The target is a winged helix-turn-helix domain-containing protein from Parabacteroides pacaensis, possibly just one domain of it: MDAINENQHSNSKGIRKLESGNYEIGTLLFKVKMLCLYDVNGKEIELNYQQAKLLKMLLEDDDHFISKETAINIFWEDDKDVTKKSDLYDRFNTCVARLRKALSKDKDIELLCKTKKGYQLIVNNNPTEKENE

The starting design is a 67-residue minibinder: MPPLFARLEDEALIYLMIQDMKSGGSDAELKKAMEAVLKKEGIKSTPAEIDELMRDVRRRLRFLMQQ

The site includes the target's helical residues Lys33, Met34 and Tyr49, strand residues Leu29, Lys31, Leu35 and Tyr38, and loop residues Gly42, Glu44 and Asn48. The binder meets it with its N-terminal loop and its first and third helices. Every structure and every effect on binding described here is computed, not measured. Each variant is made from the best design so far, the incumbent, and compared with it.

## Arg60Gln

In the binder's third helix, Arg60 hydrogen-bonds to the backbone of target Met34 and Leu35, rests against Met34 and forms a salt bridge with Glu44. Can a neutral amide stand in for it, as in Arg60Gln?

The replacement is predicted to be harmful, and the starting design stays. The variant cannot be placed reliably on the target, so its contacts are unknown. Glutamine probably lacks the reach and charge to do all that arginine does.

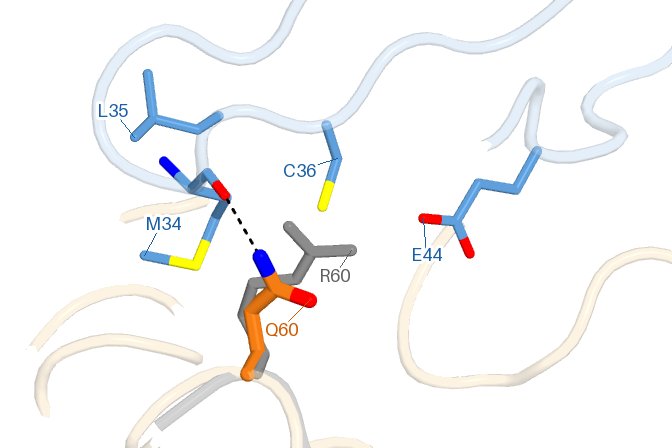
Arg60Gln, with the old side chain in gray, the new one in orange, and target Met34, Leu35, Cys36 and Glu44 in blue. In every panel, a dashed line is a polar contact in that particular model; the text goes by what most predictions agree on, which may be fewer bonds.

## Ala6Tyr

Ala6, in the binder's N-terminal loop, touches target Tyr38. What happens when Ala6Tyr puts a large aromatic ring there?

This is predicted to be helpful, and the variant becomes the incumbent. Tyr6 lies against target Leu29, Tyr38 and Gly42 and makes a backbone hydrogen bond to Lys31. Binder Asp10 stops packing against target Lys31, and binder Gln66 against Tyr49, but the broader surface covered by the ring seems to outweigh those losses.

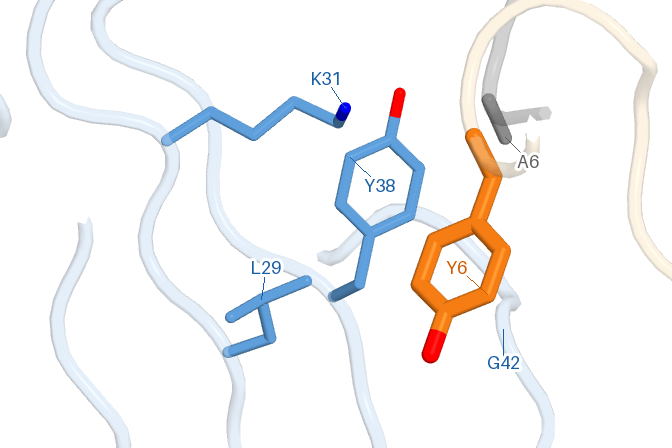
Ala6Tyr beside target Leu29, Lys31, Tyr38 and Gly42.

## Leu8Ala

Binder Leu8 meets the target through a backbone hydrogen bond to Lys31. Does trimming its side chain with Leu8Ala matter?

The trim is predicted to be very harmful and is dropped. No dependable bound arrangement emerges. Alanine has the same backbone groups, so the leucine side chain may be what holds the loop in a shape that lets them bond.

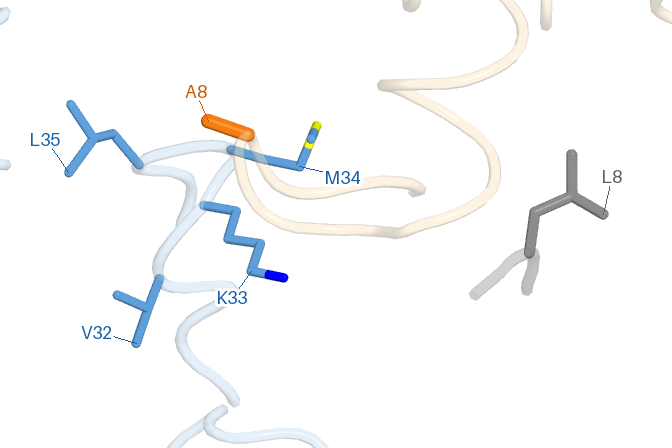
Leu8Ala, laid onto the incumbent's pose, with target Val32, Lys33, Met34 and Leu35.

## Tyr6Glu and Glu9His

Binder Tyr6 covers target Leu29, Tyr38 and Gly42 and bonds to Lys31, while binder Glu9 has no lasting contact. How does Tyr6Glu fare together with Glu9His?

The pair is predicted to be harmful, so the incumbent stands. Neither new residue engages the target steadily. The bond from binder Leu8 to target Lys31 disappears, as does a salt bridge from binder Arg59 to target Glu44. A carboxylate plausibly suits this largely nonpolar patch less than a ring, though His9 may share the blame.

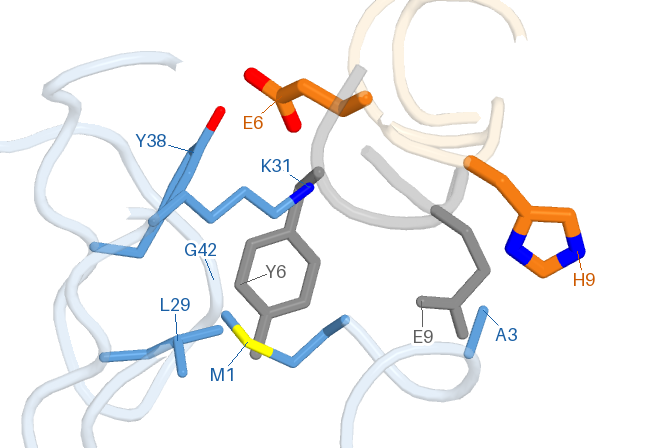
Tyr6Glu and Glu9His with target Met1, Ala3, Leu29, Lys31, Tyr38 and Gly42.

## Pro3Ser

Binder Pro3 only grazes target Gly42. What comes of exchanging it for a small polar residue in Pro3Ser?

The exchange is predicted to be helpful and is carried forward. Ser3 has no regular partner on the target, while binder Gln66 regains its contact with target Tyr49. Removing proline's rigid ring may let the loop settle differently, but the local contacts do not explain the gain.

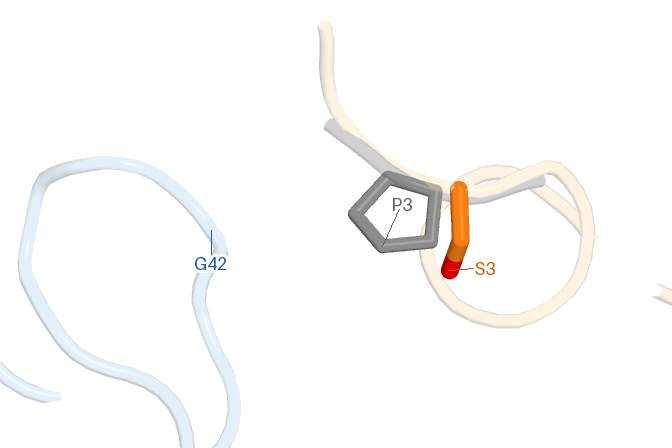
Pro3Ser near target Gly42.

## Phe63Val

Phe63, in the binder's third helix, nestles against target Leu35, Asn48 and Tyr49. Will a smaller hydrophobic residue serve, as in Phe63Val?

Valine is predicted to be very harmful, and Phe63 stays. The variant's position on the target is uncertain. A short, branched side chain probably cannot span the surface that the ring covers, and it is also less suited to a helix.

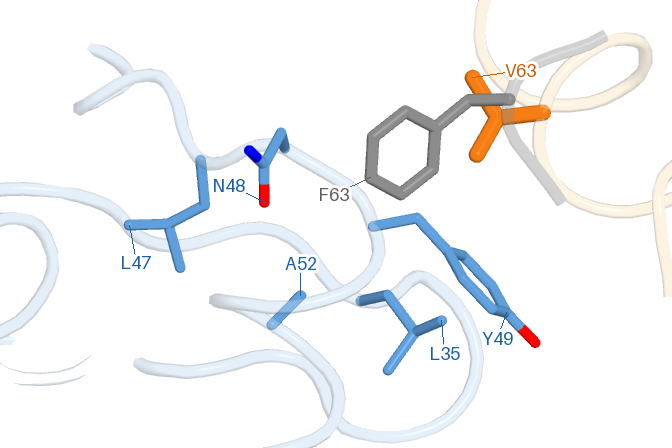
Phe63Val with target Leu35, Leu47, Asn48, Tyr49 and Ala52.

## Met1Ser and Asp20Tyr

Neither Met1 at the binder's tip nor Asp20 in its first helix keeps in contact with the target. What should we expect from Met1Ser with Asp20Tyr?

Together they are predicted to be helpful, and both join the incumbent. The new residues make no consistent target contacts either, so the interface offers no explanation, and neither replacement can take the credit alone.

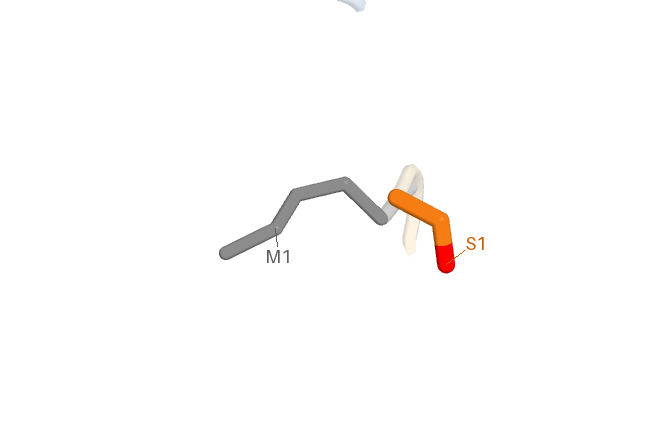
Met1Ser, with no target residue close enough to draw.

## Arg60Gln in a new background

Binder Arg60 still holds the backbone of target Met34 and Leu35, leans on Met34 and pairs with Glu44. Now that the binder has changed elsewhere, how does Arg60Gln do?

Again it is predicted to be harmful and is set aside. Gln60 keeps the hydrogen bond to Met34 and touches target Cys36, and binder Phe5 gains a backbone bond to target Lys31. These apparently fail to make up for the lost salt bridge, the bond to Leu35 and the packing against Met34.

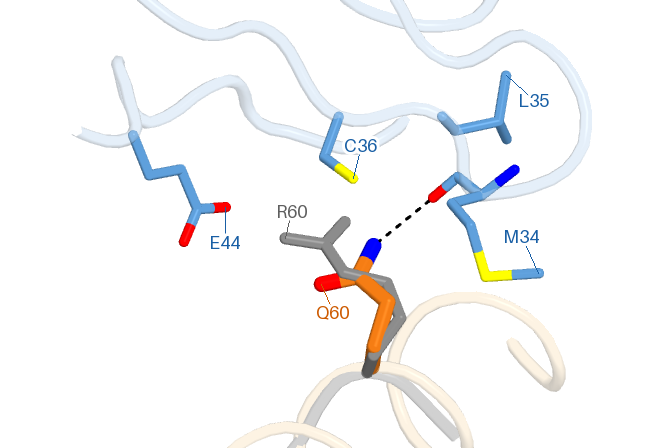
Arg60Gln among target Met34, Leu35, Cys36 and Glu44.

## Leu64Tyr and Gln67Met

Binder Leu64 sits against target Met34 and Leu35, and the binder's terminal Gln67 against Tyr49. What do Leu64Tyr and Gln67Met do to this end of the interface?

The combination is predicted to be very harmful, and neither is kept. There is no trustworthy complex to inspect. Tyrosine may be too bulky for the space leucine fills, but its effect cannot be separated from that of Met67.

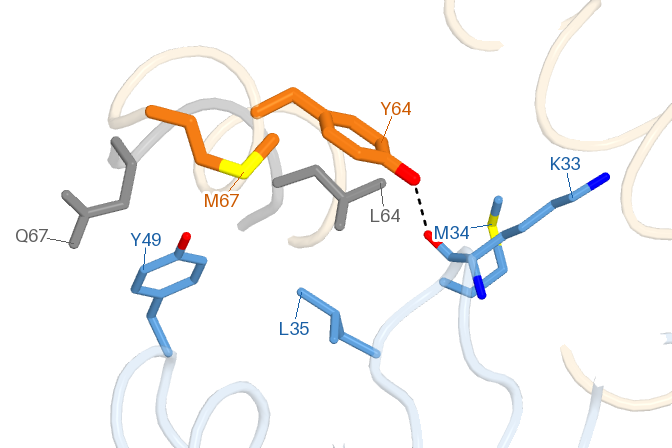
Leu64Tyr and Gln67Met with target Lys33, Met34, Leu35 and Tyr49.

## Phe5Met

In the incumbent's N-terminal loop, Phe5 presses on target Met34. How does a flexible hydrophobic chain compare, in Phe5Met?

Methionine is predicted to be harmful here, so Phe5 remains. Met5 still touches Met34 and adds a backbone hydrogen bond to target Lys31, while binder Arg60 picks up target Cys36. These contacts do not account for the decline; perhaps the rigid ring simply fits more snugly.

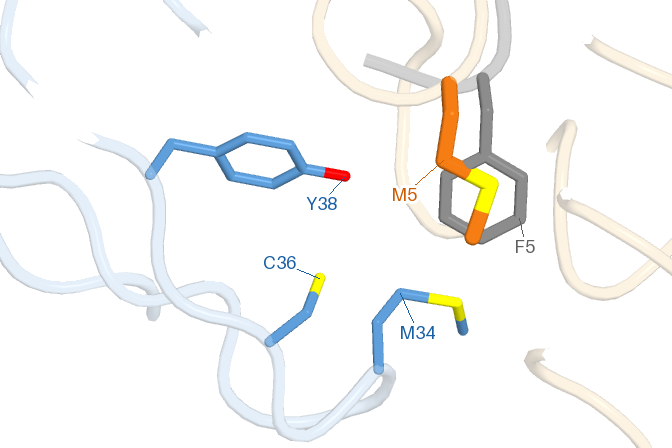
Phe5Met beside target Met34, Cys36 and Tyr38.

## Phe63Val in a new background

Binder Phe63 continues to contact target Leu35, Asn48 and Tyr49. Does Phe63Val behave differently with Ser1 and Tyr20 in the binder?

As before, it is predicted to be very harmful and is discarded. Val63 merely brushes Tyr49, which supports the idea that it is too short. New contacts from binder Phe5 to target Lys31 and from binder Arg60 to target Cys36 evidently do not compensate.

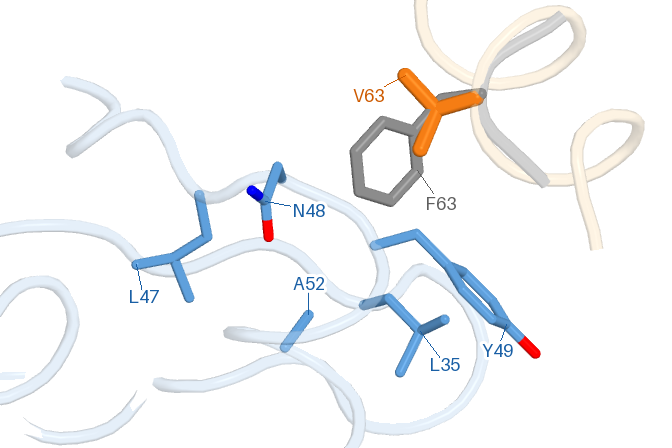
Phe63Val facing target Leu35, Leu47, Asn48, Tyr49 and Ala52.

## Arg59Leu and Phe63Asn

Binder Arg59 pairs with target Glu44, and a helical turn later Phe63 meets target Leu35, Asn48 and Tyr49. What if Arg59Leu makes the first nonpolar while Phe63Asn makes the second polar?

The incumbent holds, since the two are predicted to be very harmful. No convincing placement on the target results. Removing both a salt bridge and an aromatic contact is the likely cause, in unknown proportions.

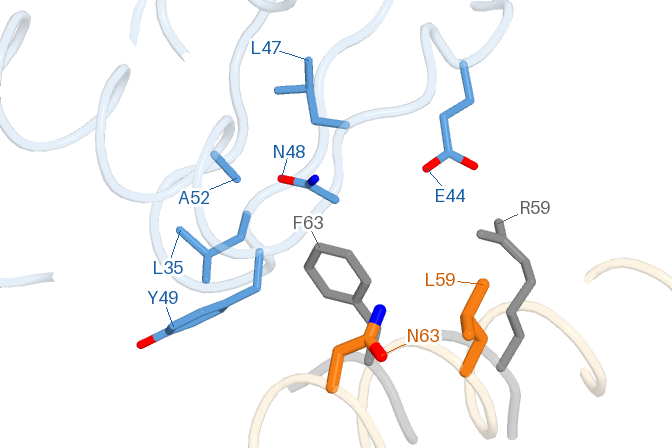
Arg59Leu and Phe63Asn with target Leu35, Glu44, Leu47, Asn48, Tyr49 and Ala52.

## Phe63Tyr

Phe63Tyr keeps the binder ring that lies against target Leu35, Asn48 and Tyr49 and adds a hydroxyl. What difference does that group make?

The addition is predicted to be very harmful, and phenylalanine is retained. Tyr63 preserves the packing and even hydrogen-bonds to the backbone of target Leu47, Asn48 and Tyr49, so the contacts alone give no reason. Possibly those bonds do not repay the cost of taking the hydroxyl out of water and fitting it into a tight space.

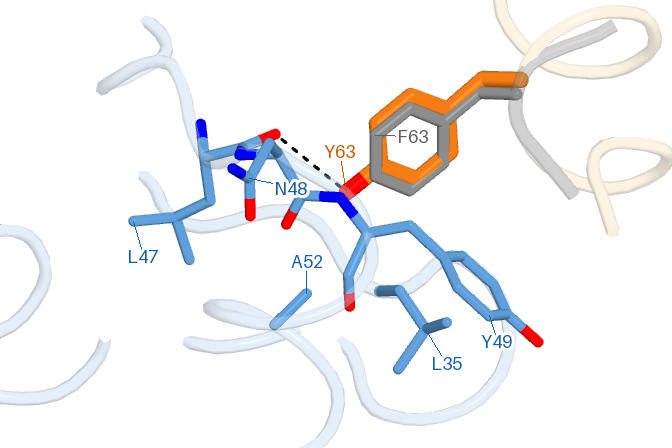
Phe63Tyr next to target Leu35, Leu47, Asn48, Tyr49 and Ala52.

## Leu13Gln

Leu13, in the binder's first helix, rests on target Met34. How does Leu13Gln, a polar replacement of similar size, turn out?

It is predicted to be very harmful and goes no further. Gln13 still reaches Met34, but binder Phe5 no longer does. An amide probably disturbs the hydrophobic cluster around that methionine.

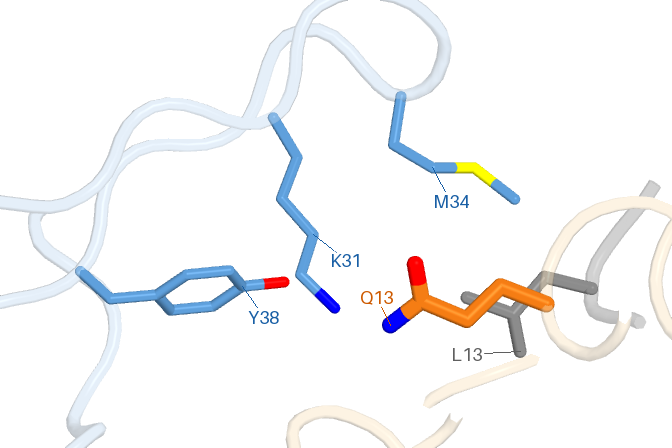
Leu13Gln with target Lys31, Met34 and Tyr38.

## Phe5Met and Leu61Ala

Binder Phe5 touches target Met34, whereas Leu61 in the third helix has no stable target contact. What follows when Phe5Met is combined with Leu61Ala?

This pairing is predicted to be very harmful, leaving the incumbent in place. Met5 contacts target Lys31 and Met34 as it did alone, but binder Ile14 loses Met34, and binder Asp56 comes close to the like-charged target Glu44. Because Phe5Met alone costs less, Leu61Ala seems to add damage, perhaps by loosening the packing between the binder's helices.

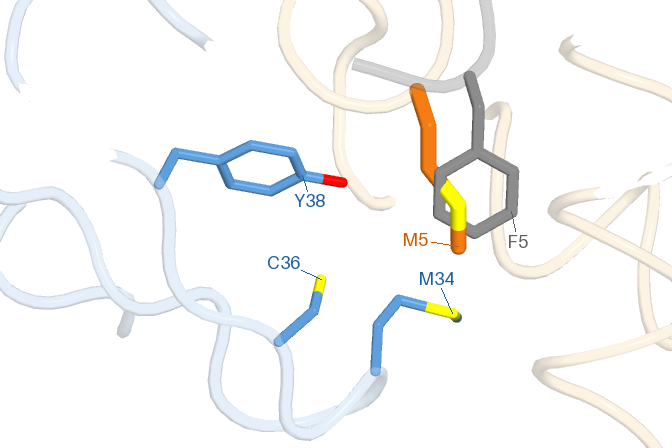
Phe5Met from the double variant, with target Met34, Cys36 and Tyr38.

## Tyr6Met and Phe63Ile

Binder Tyr6 now lies on target Tyr38 and Gly42 and bonds to Lys31, while binder Phe63 covers Leu35, Asn48 and Tyr49. Can nonaromatic hydrophobic residues take over, through Tyr6Met and Phe63Ile?

These replacements are predicted to be very harmful and are not adopted. Met6 touches target Leu29, Tyr38 and Gly42 without the backbone bond, Ile63 has no persistent contact, and binder Asp10 gains a salt bridge to target Lys31. Given the valine results, losing Phe63 is probably a large part of the cause, although neither change is tested alone.

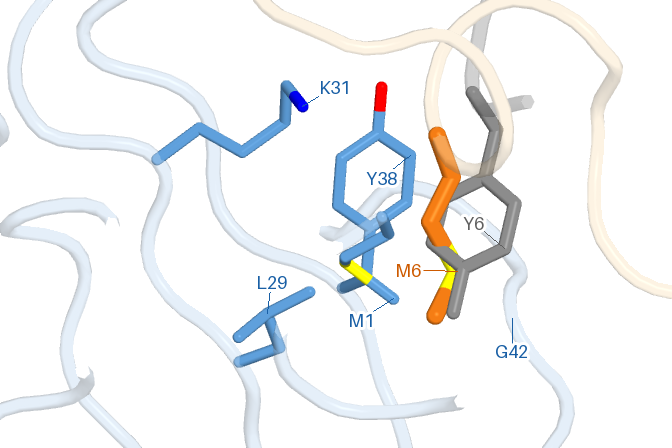
Tyr6Met with target Met1, Leu29, Lys31, Tyr38 and Gly42.

## The resulting design

The best design carries Met1Ser, Pro3Ser, Ala6Tyr and Asp20Tyr. Its interface is modelled with confidence, and it is predicted to bind far better than the starting design.

Its sequence is: SPSLFYRLEDEALIYLMIQYMKSGGSDAELKKAMEAVLKKEGIKSTPAEIDELMRDVRRRLRFLMQQ

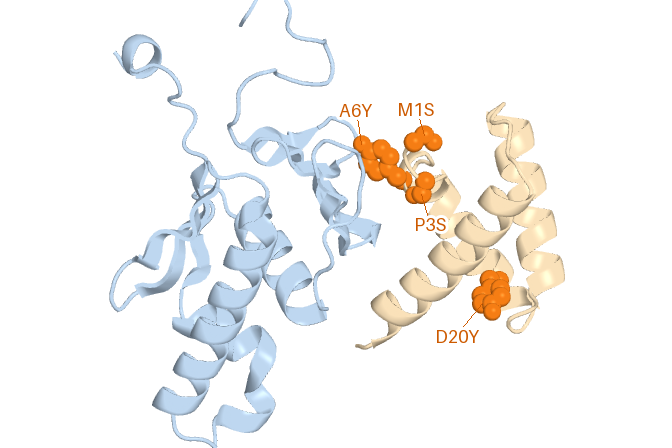
The whole final complex, with the target in pale blue, the binder in pale orange and the side chains that differ from the start as orange spheres.

The predictions favor a hydrophobic collar around target Met34, supplied by binder Phe5, Leu13, Ile14, Met17 and Leu64. Beside it, they favor arginine at binder position 60, which reaches both the target backbone and Glu44, a residue that binder Arg59 also engages. At position 63 they favor phenylalanine against target Leu35, Asn48 and Tyr49; every variant that replaces it fares far worse.

In the binder's loop, the preference is for tyrosine at position 6 over target Tyr38 and Gly42, leucine at 8, backbone hydrogen bonds from both to target Lys31, and serine over proline at 3. Polar contacts complete the modelled interface: binder Asp10 with target Asn22, Glu11 with target Lys33, and Gln66 and Gln67 against target Tyr49.

The predictions argue against putting a polar residue at position 13, trading the ring at 5 for methionine, neutralizing Arg60, and either shrinking Phe63 or giving it a hydroxyl. They also discourage trimming Leu8 and probably Leu61, whose side chains may hold the binder in shape even though they do not pack against the target.